# A nanobody against a TetR-family regulator

Our target is a Streptomyces protein carrying the C-terminal domain of a TetR/AcrR family transcriptional regulator. The site is a helical stretch and the loops beside it, and our binder is a nanobody. Every structure and binding effect here is computed rather than measured, so any of them may be mistaken.

Here is the target: MNTVLWHIRTKDRLLGLMADSVLGEVDLEDLPGDWREQAAELLRRLRQAMLGHRDGALLVAGTFPVEPNTPAFSERLVTLLFEGCPTRKSAAWTSWSLFCFTLGLVQEEQATPAEFHDRLRETLDEQHFPGRQSVLEDYVSIDYGERFDFGIEQILHSAPATKPRPQTAK

And here is the starting nanobody: QVQLVESGGGLVRTGGSLRLSCAASGSVSEIIVQKWYRQAPGLQREWIATIYINGYTEYASSVEGRFTGSRENEETVYLYLNNLEPEDTAVYYCEVKFDGSPDTYWGQGTQVTVSS

The predicted pose of the binder on its target:
Amino acid sequence: MNTVLWHIRTKDRLLGLMADSVLGEVDLEDLPGDWREQAAELLRRLRQAMLGHRDGALLVAGTFPVEPNTPAFSERLVTLLFEGCPTRKSAAWTSWSLFCFTLGLVQEEQATPAEFHDRLRETLDEQHFPGRQSVLEDYVSIDYGERFDFGIEQILHSAPATKPRPQTAK
Amino acid sequence: QVQLVESGGGLVRTGGSLRLSCAASGSVSEIIVQKWYRQAPGLQREWIATIYINGYTEYASSVEGRFTGSRENEETVYLYLNNLEPEDTAVYYCEVKFDGSPDTYWGQGTQVTVSS
Repeated sequence: MNTVLWHIRTKDRLLGLMADSVLGEVDLEDLPGDWREQAAELLRRLRQAMLGHRDGALLVAGTFPVEPNTPAFSERLVTLLFEGCPTRKSAAWTSWSLFCFTLGLVQEEQATPAEFHDRLRETLDEQHFPGRQSVLEDYVSIDYGERFDFGIEQILHSAPATKPRPQTAK
Repeated sequence: QVQLVESGGGLVRTGGSLRLSCAASGSVSEIIVQKWYRQAPGLQREWIATIYINGYTEYASSVEGRFTGSRENEETVYLYLNNLEPEDTAVYYCEVKFDGSPDTYWGQGTQVTVSS
């Protein structure tokens, strides 16, 4: 093994430990309300932990999975989702949807230059892009907190947990 | 068809212990969430414990430290009732959510009576 490969492996390990430390900042206890509110709060705490570090979301995205704090977070989240998701599969995939959305939105927030949305606004033209033009101000919003709340709510409420009729017993 | 049967209730003296079980039968998948409730005479049914497929448990404050839920296998869960008091007298119910089912299922209940 040459020196370059050794450095790459050592750096990857260090990055993994740093990413796991960010996950370790997430308090898994004292979650409020029902399972839906608790899952939302858990993801909000993850968002805050990543925002607390320069490039925190990029670091976390590049190193998954990492022990021990990352599995603890994932276990807590999937356990909450057993309440509302109809299958183990939907619980697992809903947890991924929540995690990936949170990561992506924080990455956008941390990586996007302040001028990007103004420049995007300047390049839209109703004649060429009437769909985006019709929603322009919402499309270019930099209220990442509000967008986060909207997206988490959307994912948590789209899970098909509704009880069908008729009764299944007997 | 799915059937849930609670068992293990009975008459016990103050300070005694019981083990309740909730067993599923029929064409069932694995239990992913199981909850215990109880209903004392003249009162509303109250949640007391939840047992998840991964072994995590939660308890109402009124029973925490005295009651322990555990999962025996894919179709059977237990509730260990320790240090019983007369206030624990109630019918105990099992509610179960199975993997792949949109509904939850209830048993008929098992009576626990704690004498002074």

We number straight along each chain, without an antibody numbering scheme. On the target, a helix presents Glu75, Arg76, Thr79, Phe82 and Glu83, and a loop through Cys85, Pro86 and Thr87 leads to Arg88. The nanobody's CDR1 and CDR2 gather around Phe82, while CDR3 follows the loop. Each mutant is built on the best design so far, the working design, and compared with it.

## CDR3 and the loop beyond the helix

We begin with Val33 to Ile in CDR1, together with Lys97 to Arg, Asp99 to Glu and Pro102 to Trp in CDR3. The predicted effect on binding is favorable, and this mutant becomes the working design.

Where proline only grazes the target's Lys163, tryptophan spreads across Gly84, Pro86, Pro160, Thr162 and Lys163. Ile33 keeps valine's contact with Phe82 and extends to Glu83. Glu99 preserves the salt bridge and backbone hydrogen bond to Arg88, and also meets Thr87. Arg97, however, bonds only to the backbone of Phe82, where lysine also reaches Glu83 and Cys85, and it sits near the like-charged Arg165. Elsewhere, the binder's Glu58 pairs with Arg76, and its Ile32 leaves Arg88. The extra buried surface may explain the gain, but we can't credit any one change.

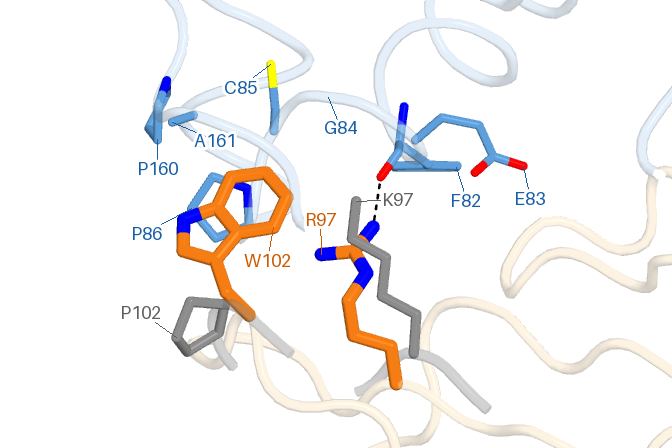
Lys97 to Arg and Pro102 to Trp, with old side chains in gray, new ones in orange, and target residues, including Phe82, Pro86 and Pro160, in blue. Dashes in these pictures mark polar contacts in a single prediction; the text goes by what most predictions agree on, which may be fewer bonds.

## Around Phe82

Next come Asn54 to His in CDR2 and Arg97 to Leu. Adding these is predicted to make binding far weaker, and the mutant has no reliable placement on the target. Asn54 hydrogen-bonds to the target's Glu75 and Thr79 while touching Phe82, and a bulkier ring may not fit there. Leucine's side chain cannot replace arginine's bond to the Phe82 backbone. Either could be responsible.

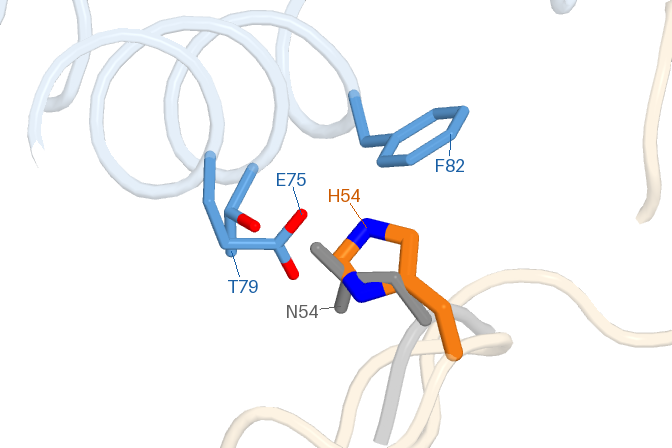
Asn54 to His, beside the target's Glu75, Thr79 and Phe82.

For Ile32 to Thr in CDR1 with Asp103 to Tyr in CDR3, the model expects binding to fall sharply. It finds no convincing arrangement of the complex. Ile32 rests against the target's Phe82 and Thr87, whereas Asp103 has no consistent partner. That makes the smaller, more polar threonine a natural suspect, though the tyrosine may contribute.

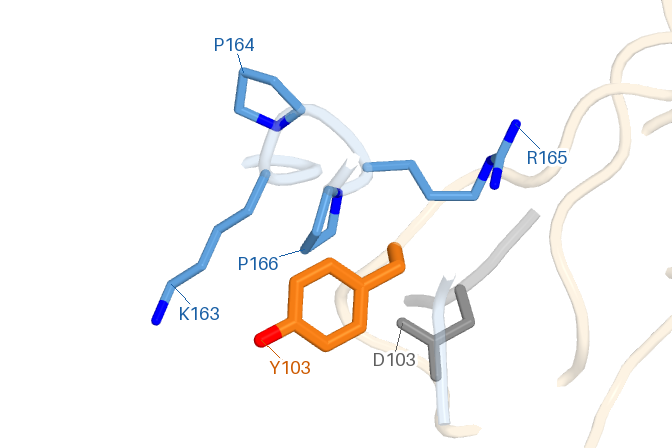
Asp103 to Tyr, with the target's Lys163 through Pro166.

For the Ile53 to Glu mutant, the computed affinity declines steeply. This CDR2 isoleucine lies against both Phe82 and Arg88 of the target, so you might imagine glutamate pairing with the arginine. Yet no dependable binding mode emerges. The likely reason is that glutamate removes nonpolar cover from Phe82 and puts a charge where it is costly to bury.

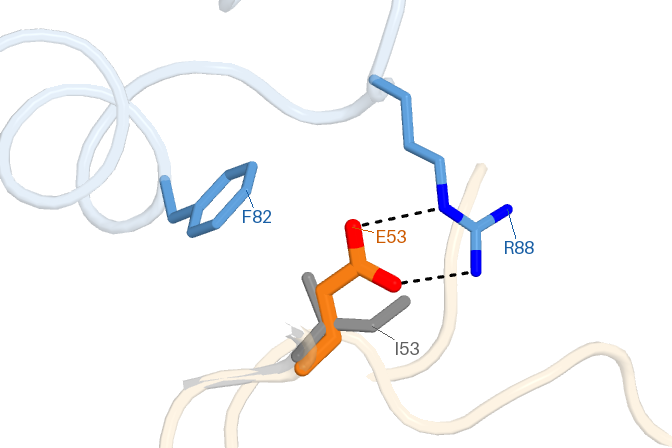
Ile53 to Glu, next to the target's Phe82 and Arg88.

Now a change earlier in CDR2, Thr50 to Ser. Its predicted effect on the binder's hold is about neutral, and we keep threonine. Thr50 only brushes the target's Glu83, and serine makes no lasting contact, so the missing methyl group probably does little for the interface.

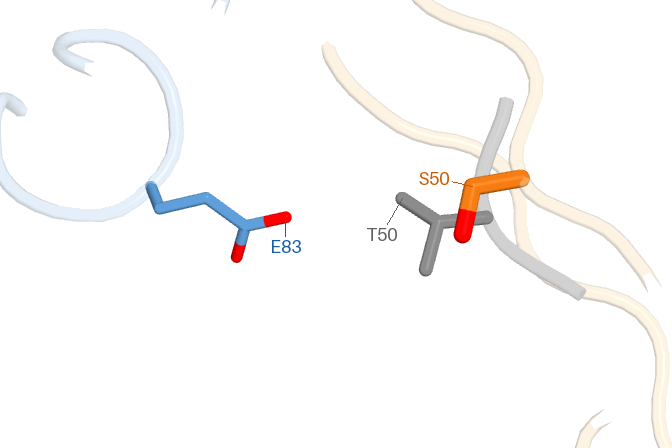
Thr50 to Ser, near the target's Glu83.

With Ile32 to Leu, the binder is predicted to hold the target more firmly, and we carry this forward as the working design. Leucine keeps the contact with Phe82 and gives up Thr87, while the binder's Arg97 gains a hydrogen bond to the Glu83 backbone. The two side chains are the same size but branch differently, so leucine may let the neighboring loops settle more comfortably.

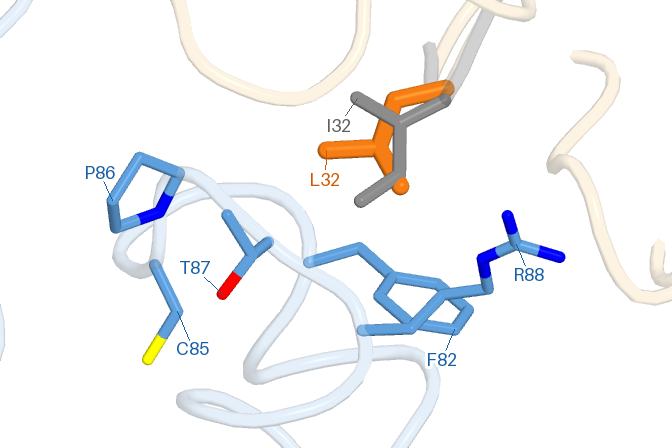
Ile32 to Leu, with the target's Phe82 and Cys85 through Arg88.

## CDR2 along the helix, and its neighbors

We now evaluate Thr50 to Tyr, Ile53 to Val, Tyr56 to Ile and Arg97 to Lys together, and the predicted effect on binding is unfavorable. Tyr50 still only skims the target's Glu83, and Val53 retains isoleucine's partners. Ile56 touches Glu75 and Thr79 but loses tyrosine's packing and hydrogen bond with Arg76. Lys97 makes only glancing contact where arginine bonds to the backbone.

The neighbors shift too: the binder's Leu32 moves from Phe82 to Arg88, Tyr52 stops packing against Glu83, and Asn54 loses its bond to Glu75. The cost may be spread across these losses.

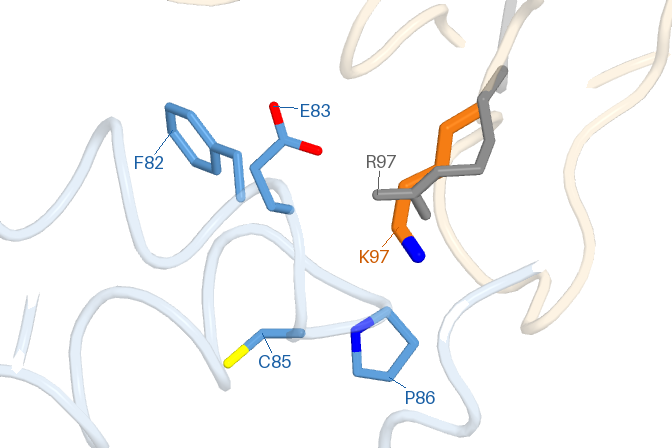
Arg97 to Lys, facing the target's Phe82, Glu83, Cys85 and Pro86.

Take Leu32 to Phe, Tyr52 to Arg, Asn54 to Thr and, in CDR3, Glu95 to Tyr. Adding this set is expected to weaken binding greatly, and we get no trustworthy picture of the complex. Tyr52 lies across the target's Thr79, Phe82 and Glu83 and hydrogen-bonds to that glutamate. Arginine could complement the charge but lacks the aromatic ring. Positions 32 and 54 also border Phe82, while Glu95 has no regular contact, so disturbed packing around Phe82 is a plausible cause.

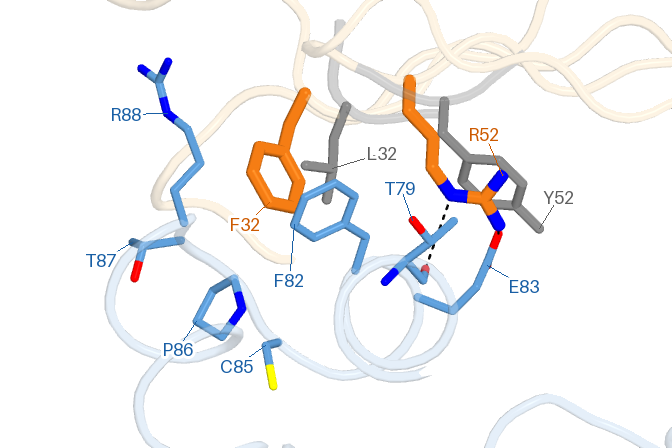
Leu32 to Phe and Tyr52 to Arg, around the target's Thr79, Phe82 and Glu83.

## The flanking arginines and Glu83

For Tyr56 to Ser with Glu99 to Tyr, the model expects a large drop in binding. It cannot place the binder with confidence. Serine is probably too short to cover the target's Arg76 and Thr79, and tyrosine lacks the charge for a salt bridge to Arg88. Both flanks are altered at once, so we can't say which matters more.

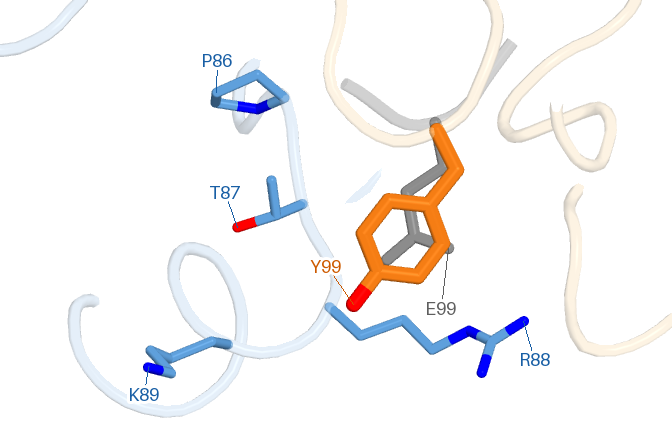
Glu99 to Tyr, beside the target's Pro86, Thr87, Arg88 and Lys89.

When we combine Lys35 to Arg in CDR1 with Tyr52 to Leu, the predicted affinity declines sharply. Arg35 maintains the salt bridge to the target's Glu83, but Leu52 touches only Phe82, giving up Thr79 and Glu83. The binder's Ile33 also loses Phe82, and the hydrogen bonds from Asn54 to Glu75 and Tyr56 to Arg76 disappear. A new bond from Arg97 to the Cys85 backbone apparently doesn't compensate. The contacts point toward the missing tyrosine, without clearing the arginine.

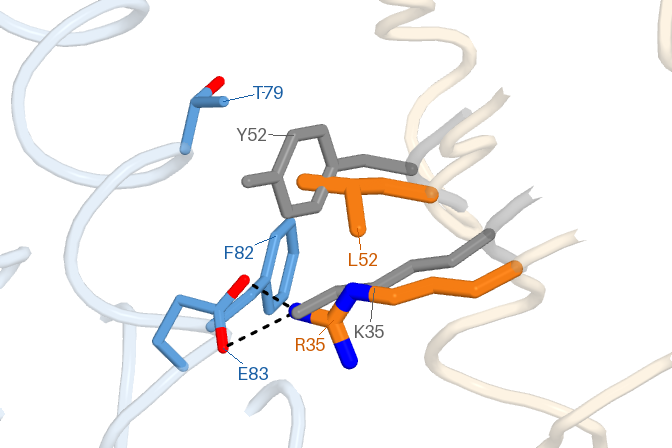
Lys35 to Arg and Tyr52 to Leu, against the target's Thr79, Phe82 and Glu83.

Here the changes are Lys35 to Glu, Tyr56 to Asp, Glu58 to Asp and Gly100 to Gln. The modelled hold is far looser, with no credible docking position. Glu35 would face the target's Glu83 with a like charge. The aspartates suit Arg76 in charge, but one sacrifices a ring and the other shortens a salt-bridge partner. Glutamine may also distort CDR3 where Gly100 bonds, backbone to backbone, with Pro86.

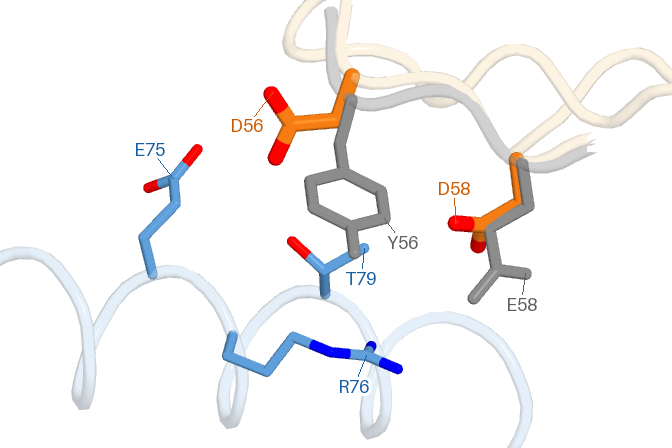
Tyr56 to Asp and Glu58 to Asp, laid onto the earlier design's pose near the target's Glu75, Arg76 and Thr79.

## Phe82 and the adjoining loop

With Leu32 to Ser alone, the binder is predicted to hold the target much less firmly. Its position becomes uncertain as well. A small polar side chain cannot cover the target's Phe82 as leucine does. That fits the earlier threonine mutant and suggests a need for nonpolar bulk here.

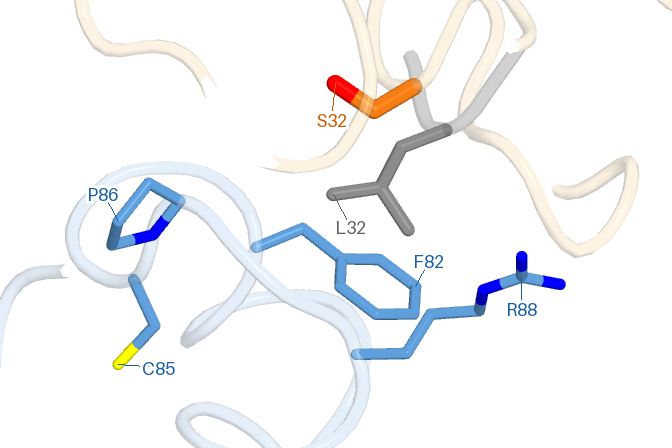
Leu32 to Ser, with the target's Phe82, Cys85, Pro86 and Arg88.

Consider Tyr52 to Lys, Arg97 to Phe, Glu99 to Asn and Gly100 to Trp. The computed verdict on binding is strongly unfavorable, and no well-defined complex results. These changes remove the ring lying on the target's helix, the side chain bonding to the Phe82 and Glu83 backbone, and the charge paired with Arg88. They also put a bulky residue beside Pro86. Any of these might be enough.

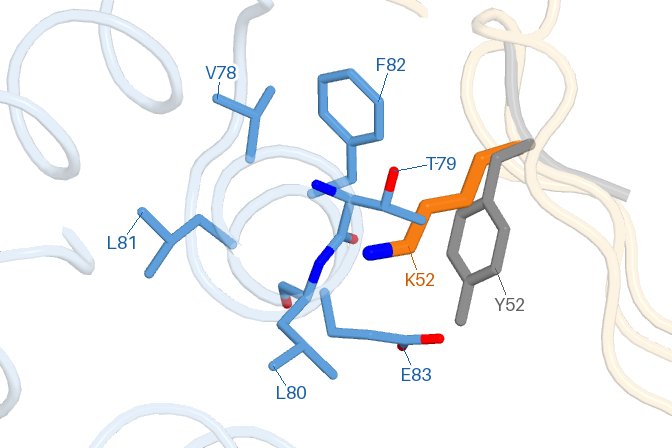
Tyr52 to Lys, laid onto the earlier design's pose beside the target's Val78 through Glu83.

Adding Tyr52 to Phe and, in CDR3, Thr104 to Ile is predicted to make binding weaker. Phenylalanine still covers the target's Thr79, Phe82 and Glu83, but has no hydroxyl to bond with Glu83. Ile104 only brushes Arg165, Pro166 and Gln167, where threonine has no stable contact. The decline is milder than in the mutants with arginine, leucine or lysine at 52. That suggests both ring and hydroxyl are useful, although each of these mutants carries other changes.

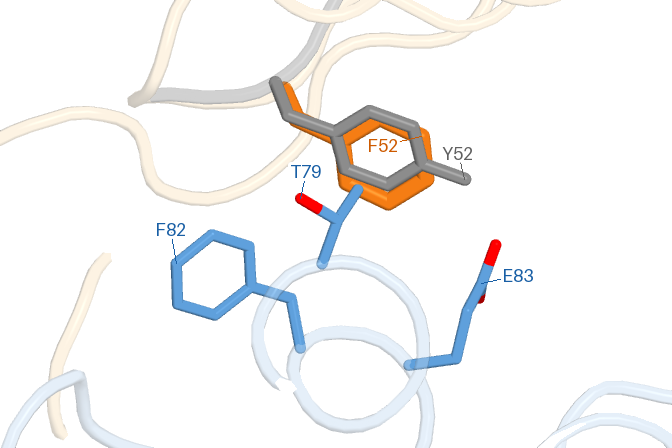
Tyr52 to Phe, over the target's Thr79, Phe82 and Glu83.

For Gln34 to Ala in CDR1 with Trp102 to Phe, the model expects binding to rise, and this becomes the working design. Neither residue at 34 touches the target consistently. Phe102 keeps tryptophan's contacts with Gly84, Cys85 and Pro86 but lets go of Pro160. The binder's Arg97 trades its backbone bond to Glu83 for one to Cys85, and Asn54 releases Glu75. These contacts don't readily explain the gain, which could come from either change.

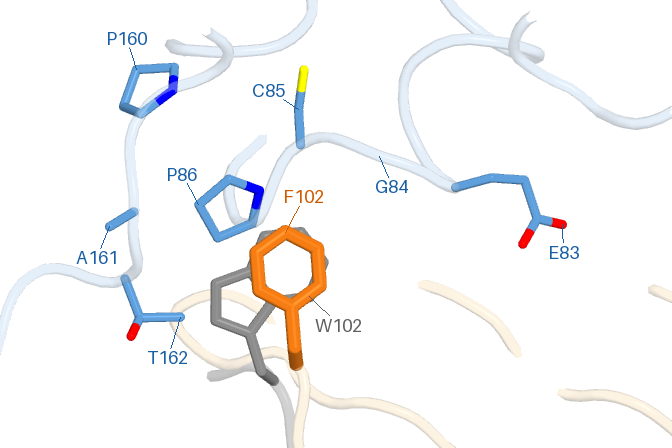
Trp102 to Phe, with the target's Glu83 through Pro86 and Pro160 through Thr162.

## What this target wants

That mutant is our best overall. It differs from the start by Ile32 to Leu, Val33 to Ile, Gln34 to Ala, Lys97 to Arg, Asp99 to Glu and Pro102 to Phe. Its predicted binding is far better than the starting nanobody's, though the modelled interface is only moderately certain.

Here is its sequence: QVQLVESGGGLVRTGGSLRLSCAASGSVSEILIAKWYRQAPGLQREWIATIYINGYTEYASSVEGRFTGSRENEETVYLYLNNLEPEDTAVYYCEVRFEGSFDTYWGQGTQVTVSS

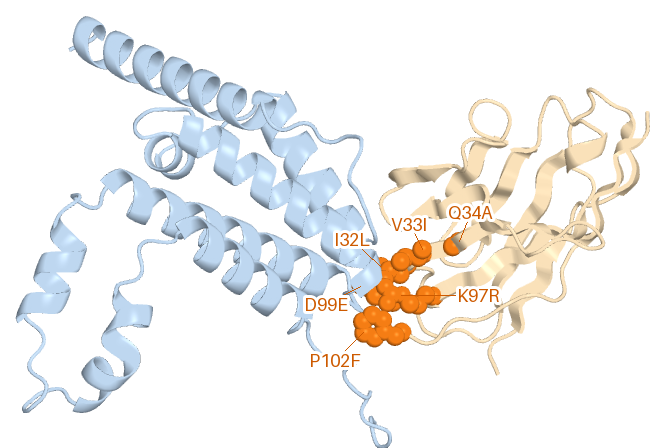
The whole final complex, with the target in pale blue, the binder in pale orange, and side chains that differ from the start as orange spheres.

Above all, the predictions favor nonpolar cover for the target's Phe82, from the binder's Leu32, Ile33 and Ile53. They also favor tyrosine at 52, whose ring lies on the helix while its hydroxyl reaches Glu83. Single changes support the choices at 32 and 53, while the rest is inferred from combined changes and contacts.

Around that center, the favored design matches charges, with Lys35 opposite the target's Glu83, Glu58 opposite Arg76, and Glu30 and Glu99 opposite Arg88. Asn54 bonds to Thr79, and Tyr56 covers Arg76 and Thr79. Along the target's loop, Arg97 and Gly100 make hydrogen bonds to its backbone, and an aromatic ring at 102 rests on Gly84 through Pro86. Position 50 tolerates either threonine or serine.

The predictions argue against a small polar residue at 32, an acid at 53 even with Arg88 nearby, and, less conclusively, giving up the tyrosines at 52 and 56 or the charge pairs around them.